The binder covers a surface of the Mth938-like domain-containing protein from Methylophaga that is built mostly from loops, with a little helix and strand. Several glutamates and a lysine lie here among polar and hydrophobic side chains. The binder is a 121-residue nanobody, numbered sequentially along its chain rather than by an antibody scheme. All structures and changes in binding described here come from computation, not experiment.

The target sequence: MKLSEEAVFEFNQIHSYDEQSVTVRQKNTQILKSYDLGFVLTPNQIIENIDVTNIQNLSADTLSALKALAPEVIIFATEAGLSFPLINMAKYFNEQGIGTEFMTLSSACHTYNLLLAEERSVVLLISP

The starting nanobody: QVQLQESGGGLVQAGGSLRLSCTYSGQTSLITRVGWFRQAPGKERETVATIDIDDGVTQYADAVKGRFTISRDNAKDTVYLEMNSLKPEDTAVYYCASRIFGPRLREFSNWGQGTQVTVSS

Co-folded model of the target and the binder:
């Protein structure tokens, strides 16, 4: 038990997931809501109106929106193996001081919650 | 960068009311929570009230519950503190501050200059 219990409740947490959806425990209210894959999760926002269907070719608008958040790290939840487009995207963010990680949905959900418990700014991009 | 400007402070008699305003500008889309804080001479700065900018959920210090109300107007990029039933012990410089999405999730990192509130008996 590290810190104030109220501080954990101020952020979006991942409750559970399956092959089709992720259930988020919403900040402040603690209400559980399920979201179909294909969205961006941050401790403060759930962004559904963003095209993350092809992480190997994200639009300039999507890249700019992610950069503008300036998180400590972006986790890309994907089944895709590392490729030249993903390596170049990682380099783009790394040069901005933003960490990048690529992993499966299950690993991404656990890592997101771990980083959140450490009070670190994390953005989770969930590709469908 | 976020800039904050307080207004509305002044001198008021005990039992009176004041409304403080905090207007913020700059990269306001990054703001996640705004708070009012106060510091009396020789004392540590303390939290008075905070509000989540997105969903409006509030938190209050015990000393001000039932007397103070924090609210937001996102269209005007402004947060208010309505202070009622003021007591001499409420005398302090009042600061607004913002918490932004960034490396430290809980830190209030952008502060206004402060506005003096003086409650006379």
């Amino acid at each position: 038990m590290k810190l104030s219990e109220e501080a954990v409740f101020e952020f979006n947490q991942i409750h559970s997931y399956d092959e089709q959806s992720v259930t988020v425990r919403q900040k402040n209210t603690q209400i559980l809501k399920s979201y179909d894959l294909g969205f961006v999760l941050t401790p403060n926002q759930i962004i559904e109106n963003i095209d993350v269907t092809n992480i190997q070719n994200l639009s300039a608008d999507t890249l700019s929106a992610l950069k503008a958040l300036a998180p400590e790290v972006i986790i890309f939840a994907t089944e895709a193996g590392l490729s030249f487009p993903l390596i170049n995207m990682a380099k783009y963010f790394n040069e901005q001081g933003i960490g990048t990680e690529f992993m499966t949905l299950s690993s991404a959900c656990h890592t997101y919650n771990l980083l959140l418990a450490e009070e670190r700014s994390v953005v989770l991009l969930i590709s469908p | 960068q976020v800039q904050l400007q307080e207004s509305g402070g002044g001198l008021v008699q005990a039992g009176g009311s004041l409304r403080l305003s905090c207007t913020y500008s700059g990269q306001t889309s990054l703001i996640t929570r705004v708070g009012w804080f106060r510091q009396a001479p020789g004392k540590e700065r303390e939290t008075v009230a905070t509000i989540d900018i997105d969903d409006g959920v509030t938190q209050y210090a015990d000393a001000v519950k039932g007397r103070f109300t924090i609210s937001r107007d996102n269209a005007k990029d402004t947060v208010y503190l309505e202070m009622n039933s003021l007591k001499p012990e409420d005398t302090a410089v009042y600061y607004c501050a913002s918490r932004i999405f960034g490396p430290r999730l809980r830190e209030f990192s952008n502060w206004g200059q402060g506005t003096q509130v003086t409650v006379s008996s």

At the start, the nanobody's CDR1 loop rests on target Asn44, and CDR2 meets target Lys27 and Asn28. CDR3 supplies Phe101 and Leu105 as hydrophobic contacts, along with arginines that pair with target Glu10 and Glu119. Each mutant is made from the running best and compared with it.

The first mutant modeled is Thr32→Tyr + Arg106→Lys, and it appears to impair binding. In CDR1, Tyr32 keeps the contact with target Asn44 and adds Phe11. In CDR3, however, Lys106 loses the arginine's salt bridge to target Glu119, its hydrogen bond to the Ala7 backbone and its packing on Ala7 and Phe11. Lysine may be a poor substitute for that broad, flat guanidinium group, though the tyrosine could share the blame.

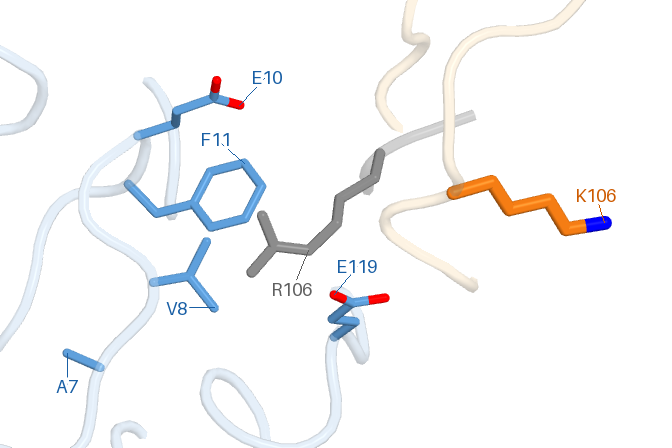
Arg106→Lys is shown with the old side chain in gray, the new one in orange and target residues, including Ala7, Phe11 and Glu119, in blue. Each close-up shows one of several predicted models, with close polar atoms joined by dashes; the text counts only contacts that most of the models share.

Carrying Pro103→Arg, the modeled complex appears more stable than the starting one. This CDR3 proline only brushes target Glu72 and the stretch from Glu119 to Ser121, and the arginine merely grazes Glu119 and Ser121. The contacts do not explain the gain, although a positive charge may suit the acidic neighborhood. This mutant becomes the running best.

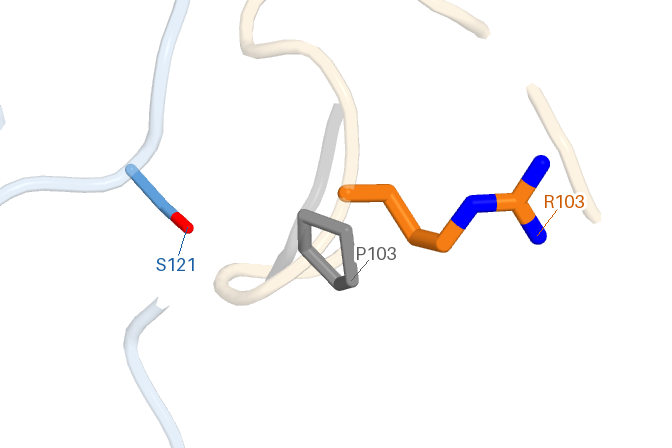
Pro103→Arg is shown beside target Ser121.

For Asp54→Arg + Arg104→Val, the computed result is much weaker binding. Asp54 in CDR2 had a salt bridge to target Lys27, while Arg104 in CDR3 only skimmed target Glu118 and Glu119. The mutant cannot be placed reliably on the target. Setting a positive charge opposite a lysine is a plausible cause, but it is not tested alone.

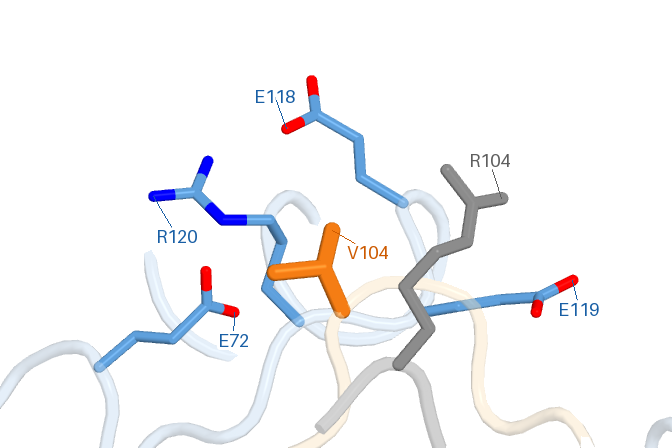
Arg104→Val is laid onto the earlier design's pose, near target Glu72, Glu118, Glu119 and Arg120.

Our model suggests that Leu105→Val greatly hinders recognition of the target. This CDR3 leucine lies against target Phe11, Pro43, Glu119, Arg120 and Ser121, and its backbone hydrogen-bonds to that of Glu119. Valine loses Pro43, Arg120 and the backbone bond. Shorter and branched close to the main chain, it probably cannot fill the site.

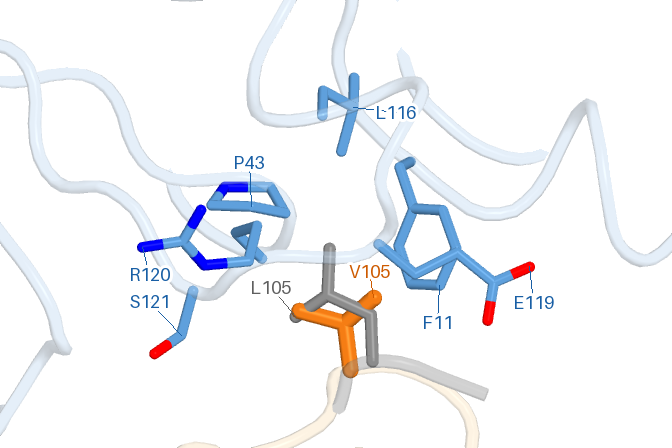
Leu105→Val is shown among target Phe11, Pro43, Glu119, Arg120 and Ser121.

Modeled next is Phe101→Lys + Arg103→Pro, which appears to weaken binding. Phe101 had nestled against a largely hydrophobic patch including target Pro43, Leu69, Pro71 and Val123, and lysine trades this for a hydrogen bond to target Gln45. The restored proline packs against target Glu72 and bonds to the Ser121 backbone. It also undoes an earlier favorable substitution, so the lysine need not be responsible.

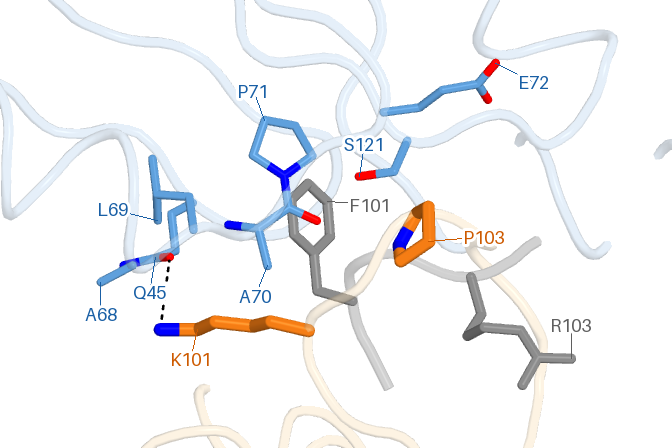
Phe101→Lys + Arg103→Pro is shown with target Gln45, Leu69, Pro71, Glu72 and Ser121.

With Asp55→Tyr + Arg104→His, the predicted complex looks less stable than the running best. In CDR2, Tyr55 exchanges a hydrogen bond to target Asn28 for packing on Gln26, Lys27 and Thr29. His104 finds no lasting partner, and binder Leu105 loses its backbone bond to target Glu119. The added packing apparently fails to repay the lost polar contacts.

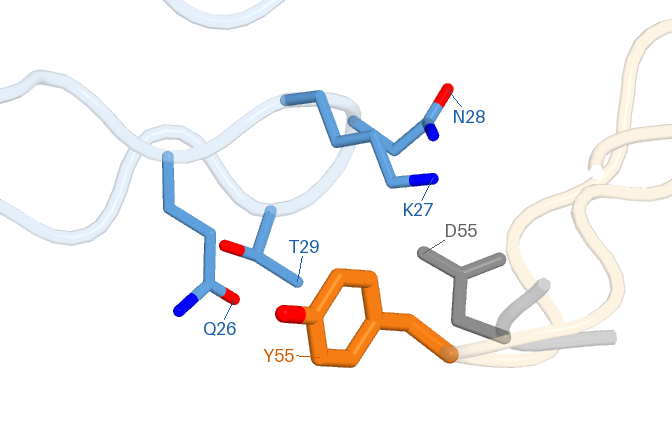
Asp55→Tyr is shown against target Gln26, Lys27, Asn28 and Thr29.

Binding is computed to be far weaker for Asp52→Gln + Gly102→Gln. Asp52 in CDR2 had paired with target Lys27 and hydrogen-bonded to Asn28, while Gly102 in CDR3 lightly touched target Ala70 and Ser121. No dependable arrangement of the complex emerges. Losing the charge could be responsible, as could adding bulk where there was only glycine.

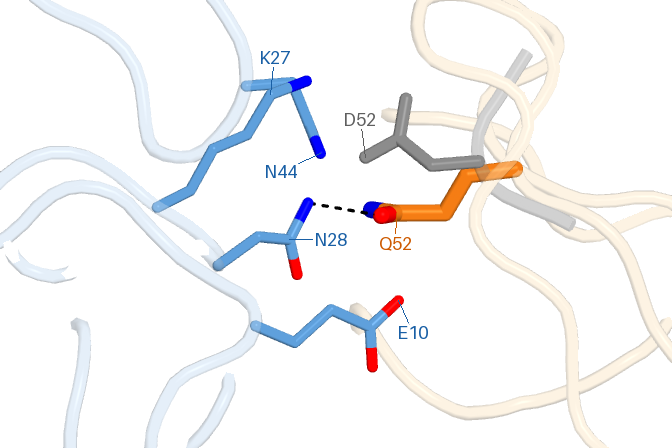
Asp52→Gln is shown with target Glu10, Lys27, Asn28 and Asn44.

The model indicates that Arg33→Asn + Leu105→Phe severely hinders recognition. Arg33 in CDR1 had a salt bridge to target Glu10, and asparagine holds on to nothing. Phe105 meets the same residues as leucine but lacks its backbone bond. Binder Gln59 also lets go of target Glu10, and binder Arg106 loses its salt bridge to target Glu119. The damage may lie in these polar losses, whichever substitution causes them.

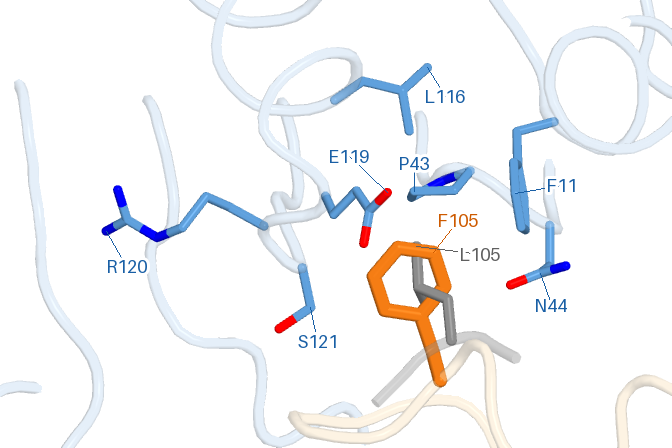
Leu105→Phe is shown near target Phe11, Pro43 and Glu119, with the old binder laid onto the new pose.

Here the modeled change is Leu30→Ala + Phe101→Val, and it appears to enhance binding. Ala30 in CDR1 gives up a faint touch on target Ala68 and Leu69. Val101 only brushes those same residues, abandoning the phenylalanine's extensive packing, and binder Leu105 comes off target Ser121. Contacts are lost, so they offer no explanation for the improvement. Both substitutions join Arg103 in the running best.

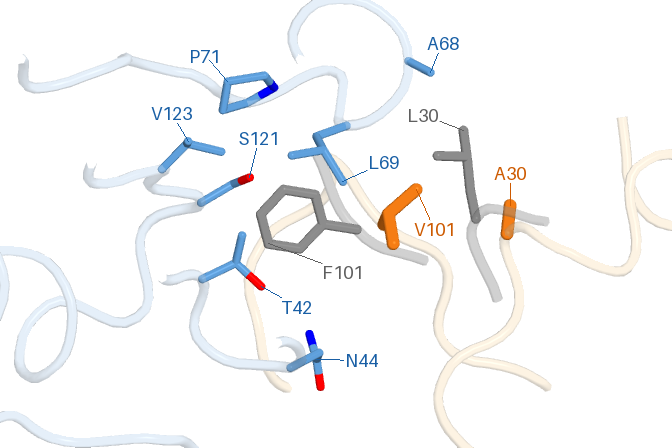
Leu30→Ala + Phe101→Val is shown with target Ala68, Leu69, Pro71, Ser121 and Val123.

Carrying Ala30→Asn + Leu105→Tyr, the complex is predicted to be more stable than the running best. Asn30, like alanine, has no persistent contact. Tyr105 packs against target Phe11, Pro43, Arg120 and Ser121, and hydrogen-bonds to the Arg120 backbone, whereas leucine bonded to that of Glu119. The nanobody shifts: its Gly102 bonds to target Ser121 and its Arg103 reaches target Glu72 and the Gly97 backbone, while its Arg33 leaves target Glu10. A ring with a polar tip may favor this new seating, though the tyrosine is not tested alone. Both substitutions are carried forward.

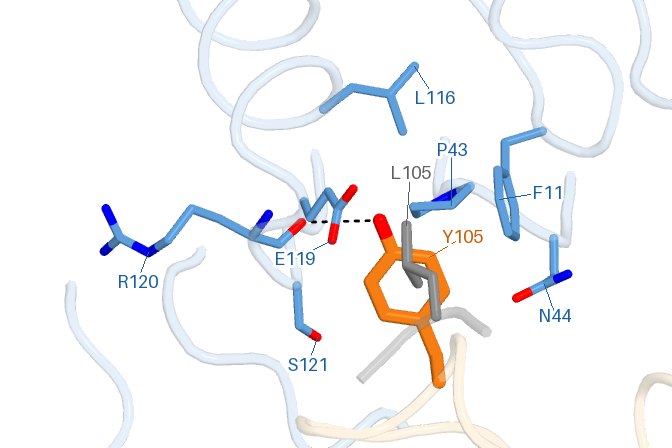
Leu105→Tyr is shown among target Phe11, Pro43, Arg120 and Ser121, with the old binder laid onto the new pose.

The computation for Val57→Thr + Ile100→Thr gives much weaker binding. In CDR2, Thr57 rests on target Asn28 as valine did, and CDR3 position 100 has no stable target contact with either residue. Binder Arg33 even regains target Glu10. The contacts leave this result unexplained, though more polar side chains might unsettle the loops themselves.

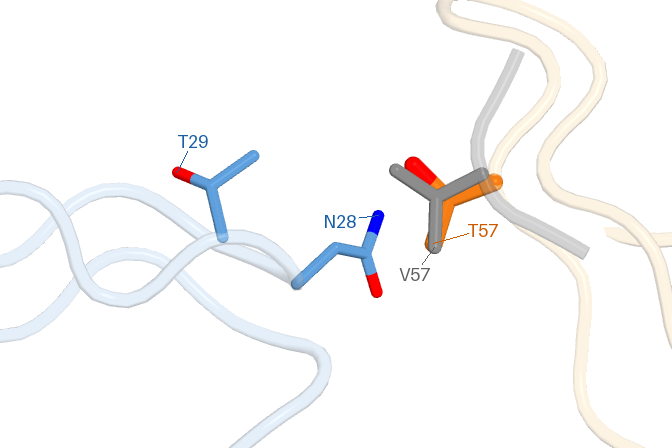
Val57→Thr is shown beside target Asn28 and Thr29.

Our model suggests that Val101→Phe + Arg103→His strongly hinders recognition. Phenylalanine returns to the patch around target Pro43, Leu69, Pro71 and Val123. Histidine still leans on target Glu72 but lacks the arginine's salt bridge to it and the hydrogen bond to Gly97. A shorter, mostly neutral side chain probably serves this spot poorly, and the restored ring brings no rescue.

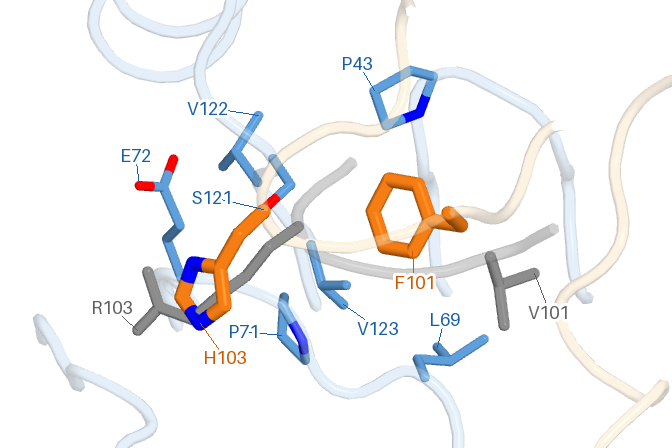
Val101→Phe + Arg103→His is shown with target Pro43, Leu69, Pro71, Glu72 and Val123.

When Val57→Thr + Val101→Phe is modeled, it appears to impair binding greatly. Thr57 stays on target Asn28, and Phe101 again covers its hydrophobic patch. Binder Asp55 gains a salt bridge to target Lys27, but binder Tyr105 loses its bond to the target Arg120 backbone. The ring may disturb how CDR3 sits, although both substitutions have appeared in other poor mutants and neither can be singled out.

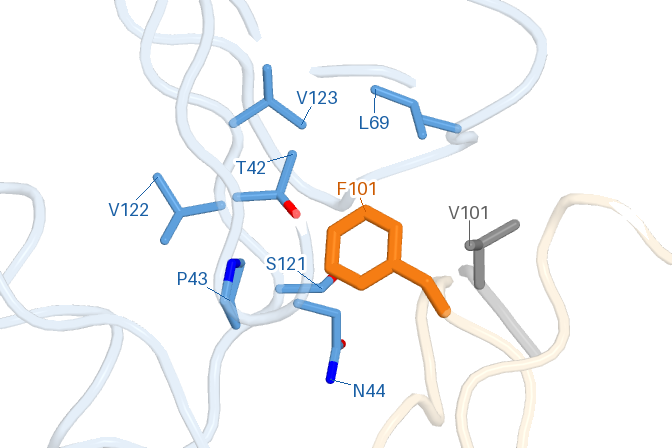
Val101→Phe is shown against target Thr42, Pro43, Leu69, Ser121 and Val123.

With Arg103→His + Tyr105→Leu, the modeled complex appears less stable than the running best. His103 loses target Glu72 and Gly97 and only grazes Ser121. Leu105 packs much as it did earlier, bonding to the backbone of target Glu119 instead of Arg120. Binder Arg33 recovers target Glu10, but binder Gly102 and Arg106 lose hydrogen bonds to target Ser121 and Leu116, respectively. Together the substitutions seem to loosen the polar network around CDR3.

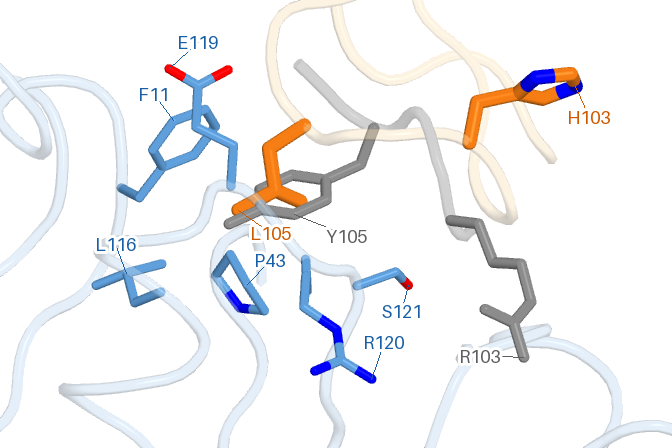
Arg103→His + Tyr105→Leu is shown near target Phe11, Glu119, Arg120 and Ser121, with the old binder laid onto the new pose.

For Asp54→Glu + Arg99→Asn, computed binding is far weaker. Asp54 had a salt bridge to target Lys27, and Arg99 in CDR3 had one to target Glu10. The mutant finds no trustworthy placement. Glutamate preserves its site's charge while asparagine does not, making position 99 the likelier cause, though the longer acid could also fit badly.

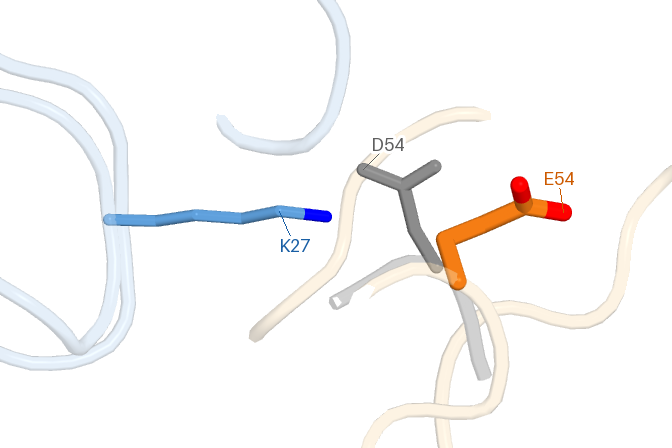
Asp54→Glu is laid onto the earlier design's pose, beside target Lys27.

The model suggests that Thr32→Ala + Tyr105→Ser sharply hinders recognition. Thr32 had rested on target Asn44, and Tyr105 had occupied the site between target Phe11, Pro43, Arg120 and Ser121. The new complex is too uncertain to read contacts from. Serine is probably too small for that site, in keeping with the valine result, and trimming the threonine may add to the loss.

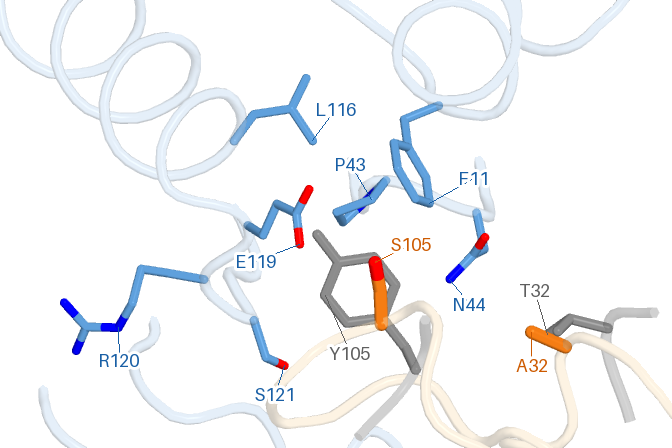
Thr32→Ala + Tyr105→Ser is shown with target Phe11, Pro43, Asn44, Arg120 and Ser121.

The best design overall carries Leu30→Asn + Phe101→Val + Pro103→Arg + Leu105→Tyr. It is predicted to bind far better than the starting nanobody, and its interface is modeled with confidence.

The final sequence: QVQLQESGGGLVQAGGSLRLSCTYSGQTSNITRVGWFRQAPGKERETVATIDIDDGVTQYADAVKGRFTISRDNAKDTVYLEMNSLKPEDTAVYYCASRIVGRRYREFSNWGQGTQVTVSS

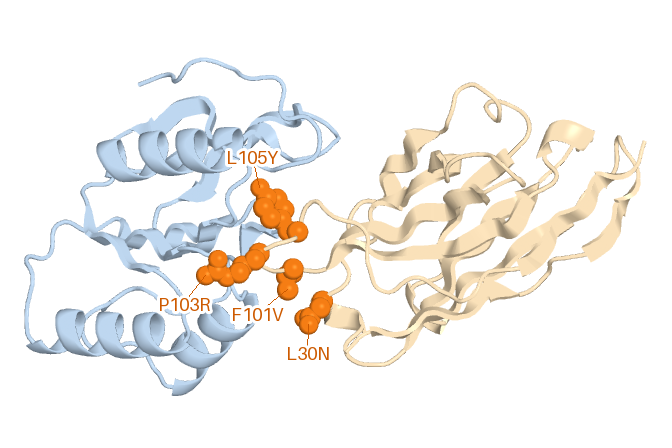
The whole final complex is shown with the target in pale blue, the binder in pale orange and the side chains that differ from the start as orange spheres.

The predictions favor a binder that matches this target's charges locally. On the nanobody, that means aspartates at 52 and 54 facing target Lys27, and arginines at 99, 103 and 106 facing target Glu10, Glu72 and Glu119, respectively. Of these, only Arg103 is supported by a substitution made alone. Around them, binder Arg33, Asp55 and Val57 meet target Asn28, binder Gln59 bonds to target Glu10, and binder Thr32 rests on target Asn44.

At binder position 105, the predictions favor a side chain large enough to span target Phe11, Pro43 and Arg120. Leucine serves, and tyrosine, with its hydrogen-bonding tip, appears in the best design. At 101, the favored designs carry a small valine even though phenylalanine touches more of the target. The changes to avoid are shrinking residue 105 and, on the evidence of paired substitutions, removing or reversing the final design's salt-bridging charges, swapping Arg106 for lysine, or making Val57 and Ile100 polar together.